Engineer: The target is the transcriptional coactivator p15 (PC4) C-terminal domain-containing protein from Anaerovorax sp. IOR16.

Target sequence: MSGREREKDRDREITFEVEEHLGIIGTSPTGWKKELNMVAWNGTPAKYDIRDWDEDHSHMSRGVTMNKDEVKSLSEILNGLQLQ

Starting minibinder: SLKEKLKKFKRLLLGNAAEDEEHVKELEAEVAAGEGSDTTEGFIDMLKDNAEKLRDLAAAVQAEINS

Predicted structure:
């Protein structure tokens, strides 16, 4: 019986649908996962979305949503880096 | 070049931030006209936050271009 925390939370009621889980980028010590997903916010077409989620996707952090052109541009940057 | 890729990324981030801000204006007009739903203000808040994050990221990208 988990409830949403509403007080002092900046989240107002909003609808969303995770249309596709693309991958896990990282895991916090508390078990939340930083994920890349396709998310449709409030009935709009899905966009790429990066944020932390709890284990059952019932709660999320604030995050960032990007369109396809931004993600493509970011991908080109990352492919050019030498990550050690 | 990496600098040219960073400049392109910055421009795309700023363009998307402006699109989010325009979408906020449209949704705020809907609320003012009594046409919003129970979730419209939450969507406005999410779009405002996203635009702010995109602009912060663009500034970080500009700092990298300058380094």
């Amino acid at each position: 019986m988990s409830g949403r925390e509403r007080e002092k939370d900046r989240d107002r009621e909003i609808t969303f649908e995770v249309e596709e889980h693309l991958g896990i980028i990282g895991t916090s010590p508390t078990g939340w996962k930083k994920e890349l997903n396709m998310v449709a916010w409030n009935g709009t077409p899905a966009k790429y979305d990066i944020r932390d989620w709890d284990e059952d996707h019932s709660h999320m952090s604030r995050g960032v949503t990007m369109n396809k052109d931004e993600v493509k541009s970011l991908s080109e940057i990352l492919n050019g880096l030498q990550l050690q | 070049s990496l600098k040219e890729k960073l400049k392109k990324f910055k421009r795309l981030l700023l363009g998307n931030a402006a699109e989010d801000e325009e979408h906020v204006k449209e949704l705020e007009a809907e609320v003012a006209a009594g046409e919003g739903s129970d979730t419209t203000e939450g969507f406005i808040d999410m779009l405002k936050d996203n635009a702010e994050k995109l602009r912060d990221l663009a500034a970080a990208v500009q700092a990298e271009i300058n380094s």

Analyst: Every structure and binding effect discussed here is computed rather than measured.

Engineer: Could Gly15→Ala + Asn16→Asp cost the binder some of its predicted grip?

Analyst: Yes, the modelled grip loosens sharply, so the starting design remains the current lead. In the binder's first helix, Gly15 makes no steady contact, while Asn16 hydrogen-bonds to target Glu70. The candidate has no reliable pose. Repulsion between aspartate and Glu70 is plausible, but the alanine could also matter.

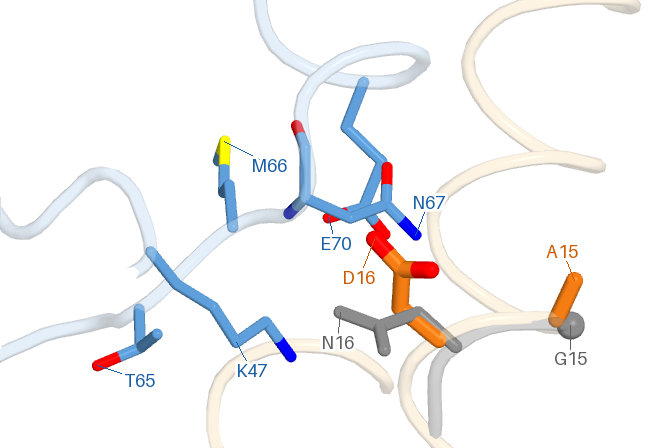
Gly15→Ala + Asn16→Asp is overlaid on the earlier pose, with old side chains gray, new ones orange and target residues, including Lys47 and Glu70, blue. Here and below, any dashes link polar atoms that lie close in one sampled model; the description keeps to bonds found in a majority of the models.

Engineer: Would Glu41→Asp + Met46→Phe + Lys53→Gly hurt predicted binding?

Analyst: Yes, it is expected to weaken it greatly. All three lie in the binder's second helix, where Glu41 grazes target Arg12, Met46 rests on target Ile14 and Trp41, and Lys53 meets target Gly63. The candidate cannot be placed confidently, and no single mutation can be blamed.

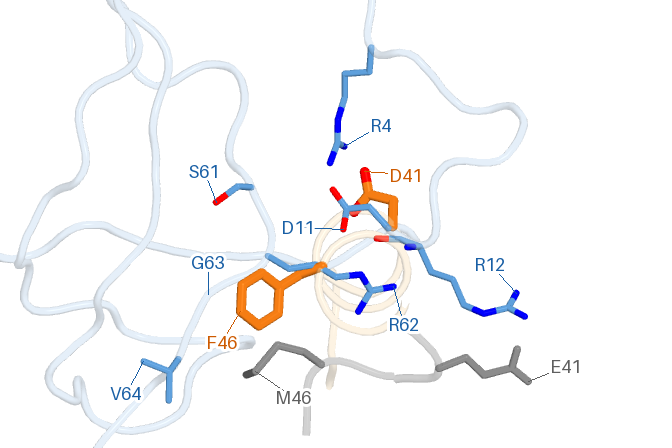
Met46→Phe + Glu41→Asp is overlaid on the earlier pose near target Arg12, Arg62 and Gly63.

Engineer: Is Phe43→Ile + Asp49→Phe a predicted gain in affinity?

Analyst: No, computed affinity drops steeply, with no dependable pose. In the second helix, binder Phe43 covers target Ile14, Trp41, Asn42 and Thr44, and binder Asp49 forms a salt bridge with target Arg62. Losing the broad ring, the charge pair or both may explain it.

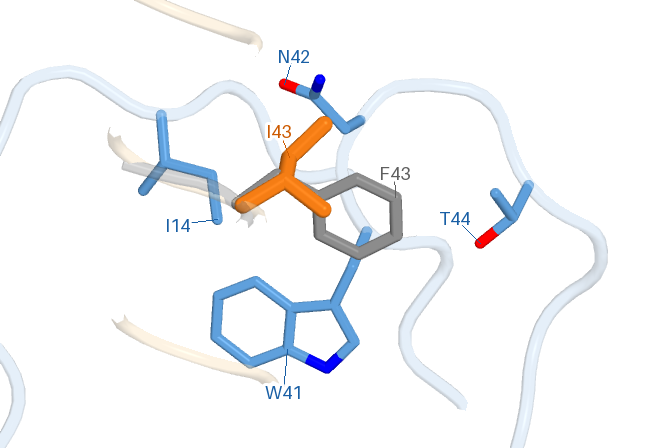
Phe43→Ile is overlaid on the earlier pose beside target Ile14, Trp41, Asn42 and Thr44.

Engineer: Could Glu4→Lys + Asp38→Lys + Glu41→Asp loosen the modelled grip?

Analyst: No, the predicted grip stays about as before, and the current lead stands. In the binder's loop, Asp38 only brushes target Glu13, whereas Lys38 forms a salt bridge with it. Binder Asn16 also gains a hydrogen bond to target Lys47. Binder position 4 stays off the interface and position 41 still grazes target Arg12. The added contacts bring no clear benefit.

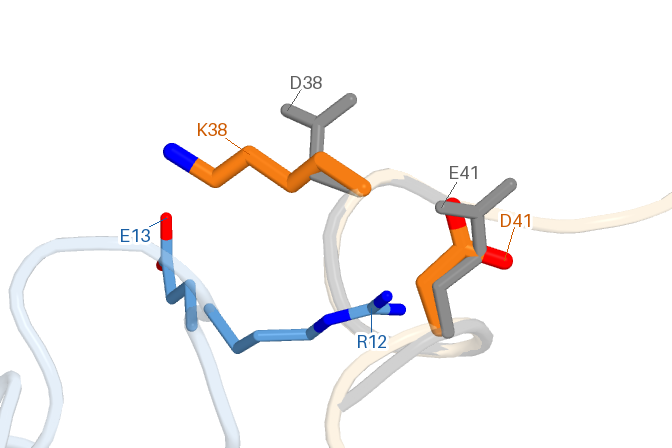
Asp38→Lys + Glu41→Asp appears with target Arg12 and Glu13.

Engineer: Would just Asp38→Lys + Glu41→Asp hurt the predicted grip?

Analyst: Yes, modelled binding is far weaker, with no reliable pose. Both original residues touch the target only lightly. This differs from the previous candidate only at binder position 4, which has no steady target partner, so contacts don't explain the gap.

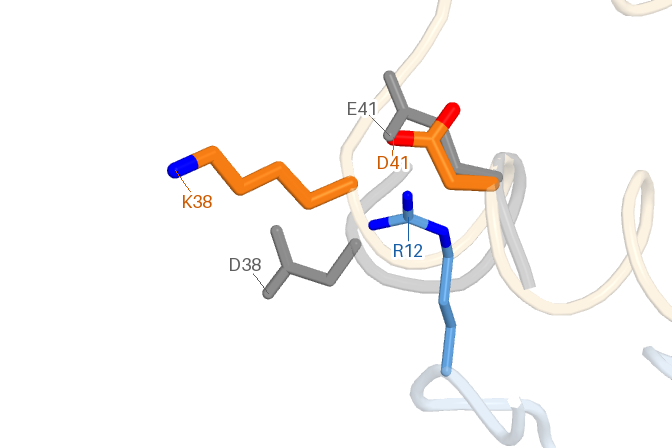
Asp38→Lys + Glu41→Asp is overlaid on the earlier pose near target Arg12.

Engineer: Does Leu6→Tyr + Asp38→Glu + Gly42→Thr raise computed affinity?

Analyst: No, predicted affinity falls a long way, and the placement is uncertain. Binder Leu6, in the first helix, sits against target Ile77. Binder Gly42, in the second, skims target Arg12, Glu13 and Ile14. Larger side chains may crowd either spot, while binder Glu38 keeps a negative charge where the loop meets target Glu13.

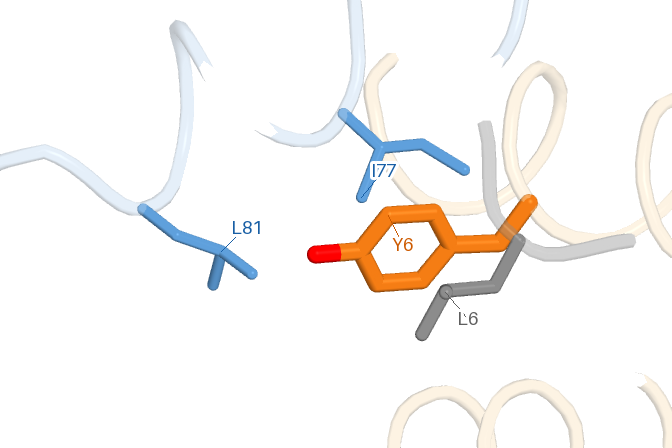
Leu6→Tyr appears with target Ile77 and Leu81.

Engineer: Could Leu13→Ala cost the binder some predicted grip?

Analyst: No, the computed grip is about the same, and the mutation is not kept. Binder Leu13, in the first helix, leans on target Glu70, which alanine hardly reaches. Binder Lys5 gains contact with target Ile77 and binder Lys8 pairs with target Glu76, which may compensate.

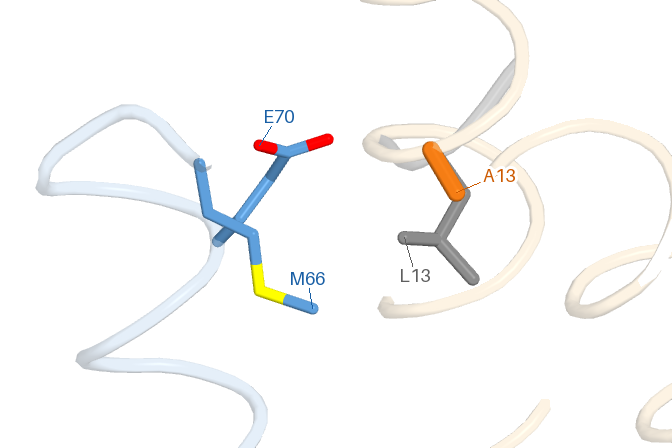
Leu13→Ala appears with target Met66 and Glu70.

Engineer: Would Glu41→Asp + Met46→Phe hurt modelled binding?

Analyst: Yes, it is predicted to weaken it severely. No trustworthy pose shows whether phenylalanine takes over methionine's place on target Ile14 and Trp41. The pair fares badly even with binder Lys53 intact, but the two effects remain entangled.

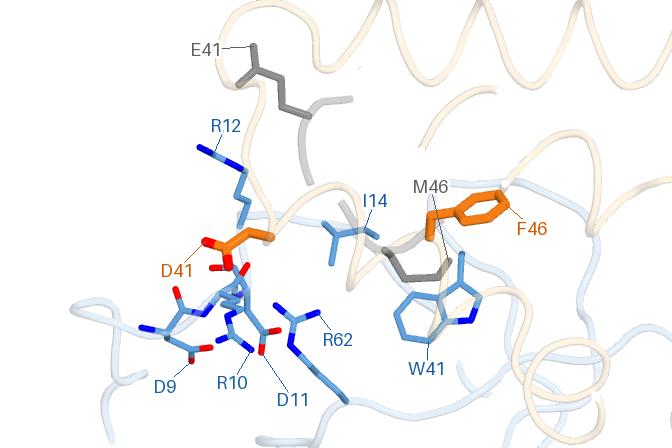
Met46→Phe + Glu41→Asp is overlaid on the earlier pose near target Arg12, Ile14 and Trp41.

Engineer: Is Asp38→Lys + Met46→Phe + Lys53→Gly a predicted gain in affinity?

Analyst: Yes, computed affinity improves, and this becomes the current lead. Binder Lys38 turns a faint contact with target Glu13 into a salt bridge. Binder Phe46 keeps methionine's partners, target Ile14 and Trp41, and also reaches Thr65, so a ring seems to suit this largely nonpolar patch. Binder Gly53 gives up target Gly63 and just grazes Val64.

Elsewhere, binder Phe9 reaches target Met66, binder Asn50 adds a hydrogen bond to target Thr65, and binder Leu12 leaves target Asp69. No mutation earns the credit alone. Both earlier Phe46 candidates carry Glu41→Asp and lack Lys38, so context appears to matter.

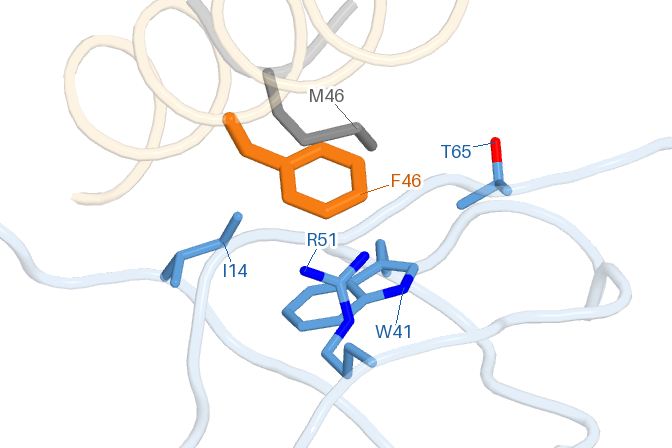
Met46→Phe appears with target Ile14, Trp41, Arg51 and Thr65.

Engineer: Could Asn16→Asp alone loosen this lead's modelled grip?

Analyst: Yes, the predicted grip loosens greatly, and the mutation is dropped. Binder Asn16 can donate a hydrogen bond to target Glu70, whereas aspartate cannot and brings a like charge. That may be costly in this background, though there is no reliable pose to check.

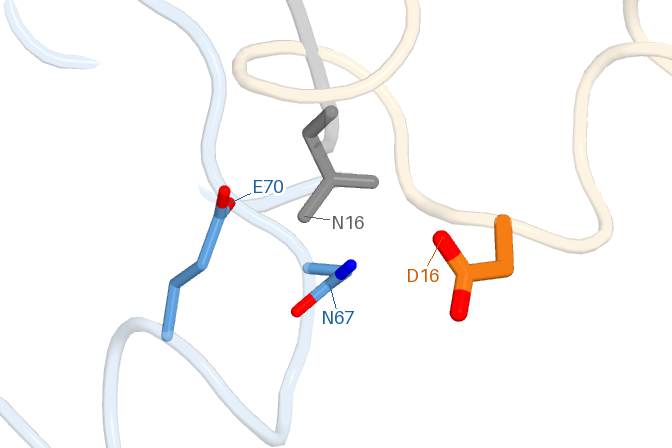
Asn16→Asp is overlaid on the earlier pose beside target Asn67 and Glu70.

Engineer: Would Glu22→Gln + Gly36→Ala hurt the predicted grip?

Analyst: No, it is expected to improve it, and both join the current lead. Neither binder position, 22 in the first helix or 36 in the loop, steadily touches the target before or after, so contacts don't explain the gain. Removing a charge or stiffening the loop might help indirectly.

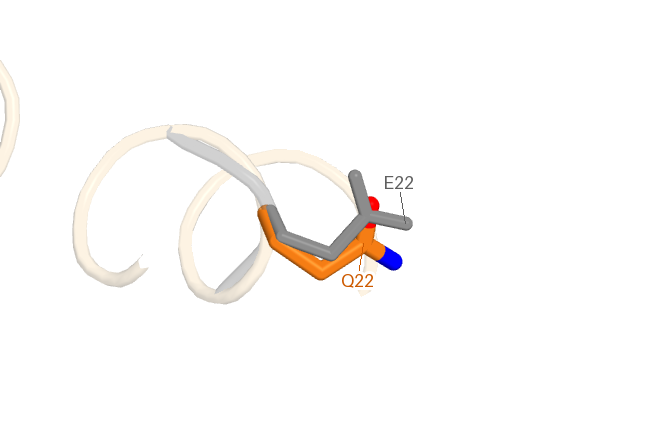
Glu22→Gln appears with no target residue near enough to draw.

Engineer: Is Asn16→Asp a predicted gain-of-affinity mutation on this new lead?

Analyst: Yes, modelled affinity improves, and it is carried forward. Binder Asn16 hydrogen-bonds to target Glu70 and the backbone of target Thr65. Asp16 trades those bonds for a salt bridge with target Lys47, which may outweigh the like charge of nearby Glu70. Binder Leu13 also settles against Glu70, while binder Asp49 loses its packing against target Arg62.

The same mutation fares far worse without Glu22→Gln + Gly36→Ala, so its value depends on residues outside the interface. How they exert that influence is unclear.

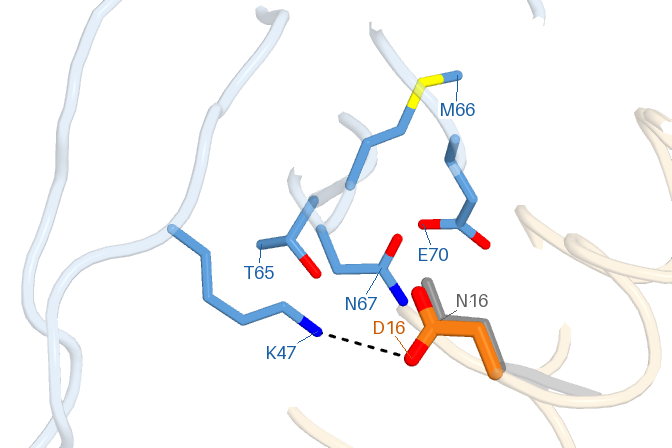
Asn16→Asp appears with target Lys47, Thr65 and Glu70.

Engineer: Could Phe9→Leu + Leu12→Asp + Phe43→His cost some predicted grip?

Analyst: Yes, the computed grip loosens drastically. Binder Phe9, in the first helix, spans target Met66, Glu70, Leu74 and Ile77, but leucine retains only Ile77. Binder Asp12 loses target Asp69 and sets an acid against Glu70. Binder His43 hydrogen-bonds to target Asn42 but loses Trp41 and Thr44. The salt bridge to target Lys47 also disappears. Reduced nonpolar coverage probably contributes.

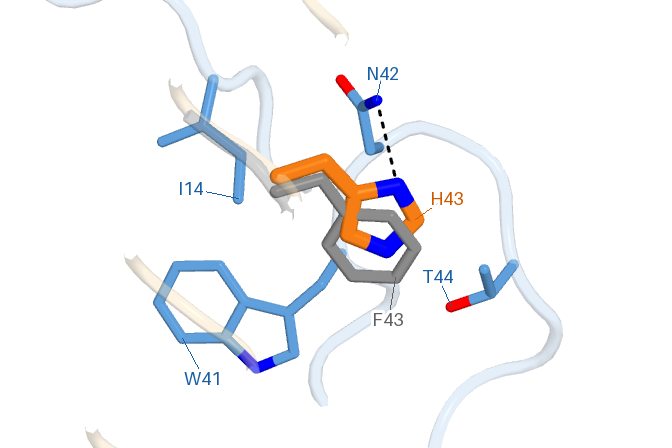
Phe43→His appears with target Ile14, Trp41, Asn42 and Thr44.

Engineer: Would Lys5→Arg + Phe9→Tyr + Leu57→Ala hurt modelled binding?

Analyst: Yes, predicted binding weakens greatly. Binder Arg5 rests on target Glu76, which lysine only brushes. However, binder Tyr9 loses target Met66, and shortening binder Leu57 in the second helix removes a light touch on that same residue. Tyrosine's hydroxyl may suit this greasy site poorly, or the missing leucine may loosen the binder's own packing.

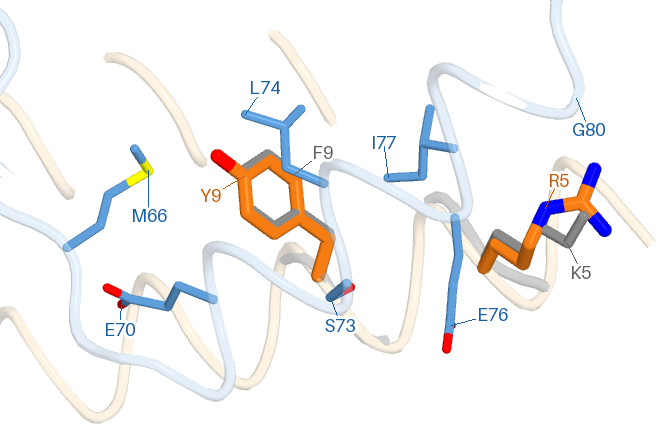
Phe9→Tyr + Lys5→Arg appears with target Met66, Leu74, Glu76 and Ile77.

Engineer: Does Phe9→Ala + Phe46→Tyr raise predicted affinity?

Analyst: No, computed affinity falls sharply, leaving no dependable pose. Alanine removes the binder ring that covers target Met66, Leu74 and Ile77, while tyrosine adds a polar group to the ring facing target Ile14 and Trp41. Either could be responsible.

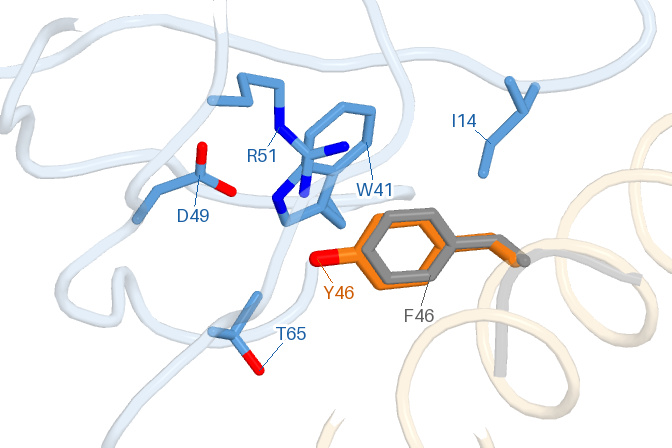
Phe46→Tyr is overlaid on the earlier pose near target Ile14, Trp41 and Thr65.

Engineer: Could Phe43→Asn loosen the modelled grip?

Analyst: Yes, the predicted loss is large. Binder Asn43 hydrogen-bonds to target Asn42 but abandons Ile14, Trp41 and Thr44. Nearby, binder Thr39 loses its hold on target Glu13, Ile14 and Asn42, although binder Lys38 picks up target Asp11. This single mutation suggests that a hydrogen bond cannot replace the ring's broad packing.

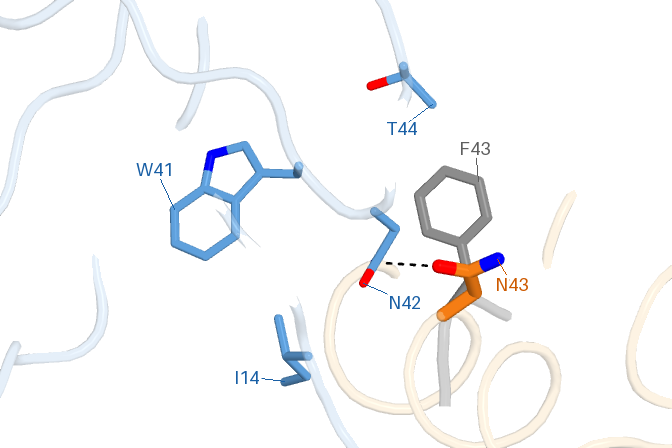
Phe43→Asn appears with target Ile14, Trp41, Asn42 and Thr44.

Engineer: Would Asp16→Asn + Thr39→Ser + Ala63→Glu hurt the predicted grip?

Analyst: Yes, computed binding is much weaker. Binder Asn16 regains its hydrogen bond to target Glu70 but forfeits the salt bridge to Lys47, and binder Phe9 and Leu13 slip off Glu70. Binder Ser39, lacking threonine's methyl, loses target Ile14 and only skims Glu13 and Asn42. Binder position 63, in the second helix, has no steady contact either way. The first two mutations are likelier causes, though neither is isolated here.

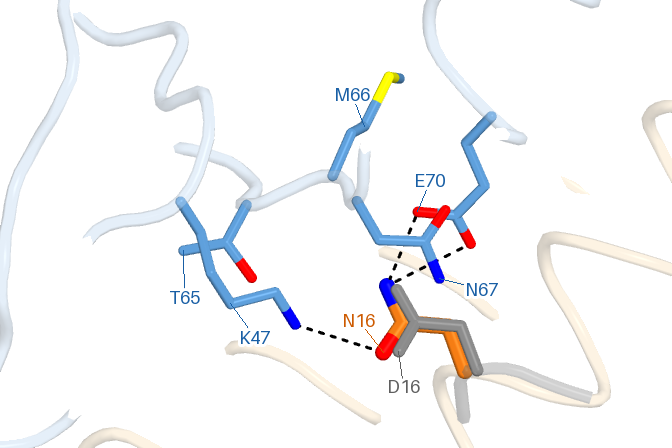
Asp16→Asn appears with target Lys47, Thr65 and Glu70.

Engineer: Which design comes out best overall?

Analyst: The current lead, carrying Asn16→Asp + Glu22→Gln + Gly36→Ala + Asp38→Lys + Met46→Phe + Lys53→Gly. It is predicted to bind far better than the start, with a confidently modelled interface.

Its sequence is: SLKEKLKKFKRLLLGDAAEDEQHVKELEAEVAAGEASKTTEGFIDFLKDNAEGLRDLAAAVQAEINS

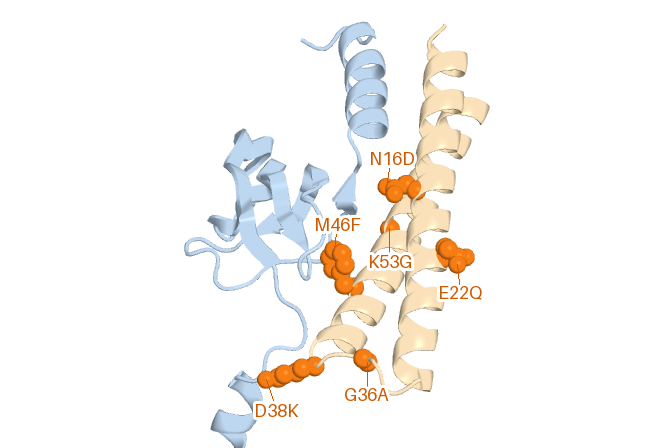
The final complex shows the target in pale blue and the binder in pale orange, with side chains that differ from the start as orange spheres.

Engineer: What does this target want from a binder?

Analyst: The predictions favor phenylalanines on two largely nonpolar patches. Binder Phe9 covers target Met66, Leu74 and Ile77, with binder Leu6 and Leu2 extending the contact over target Ile77 and Leu81. Binder Phe43 and Phe46 share target Ile14 and Trp41. The evidence is cleanest for Phe43, since the other rings change only in combinations.

Around them, the favored design keeps binder Thr39 and Asn50 as hydrogen-bond partners for target Asn42 and Thr65, and binder Leu54 against target Val64. An aspartate at binder position 16 can pair with target Lys47, but it is favored only with Gln22 and Ala36 in the binder. Binder Lys38 belongs to a favorable combination, although its salt bridge is not among the final design's steady contacts, and binder Leu13 tolerates alanine in the starting design.

The predictions argue against smaller or more polar replacements for the three rings and, less certainly, against trimming binder Thr39 or enlarging binder positions 6 and 42. They also favor rechecking charge changes whenever the rest of the binder changes, because the same mutation can lower computed affinity in one background and raise it in another.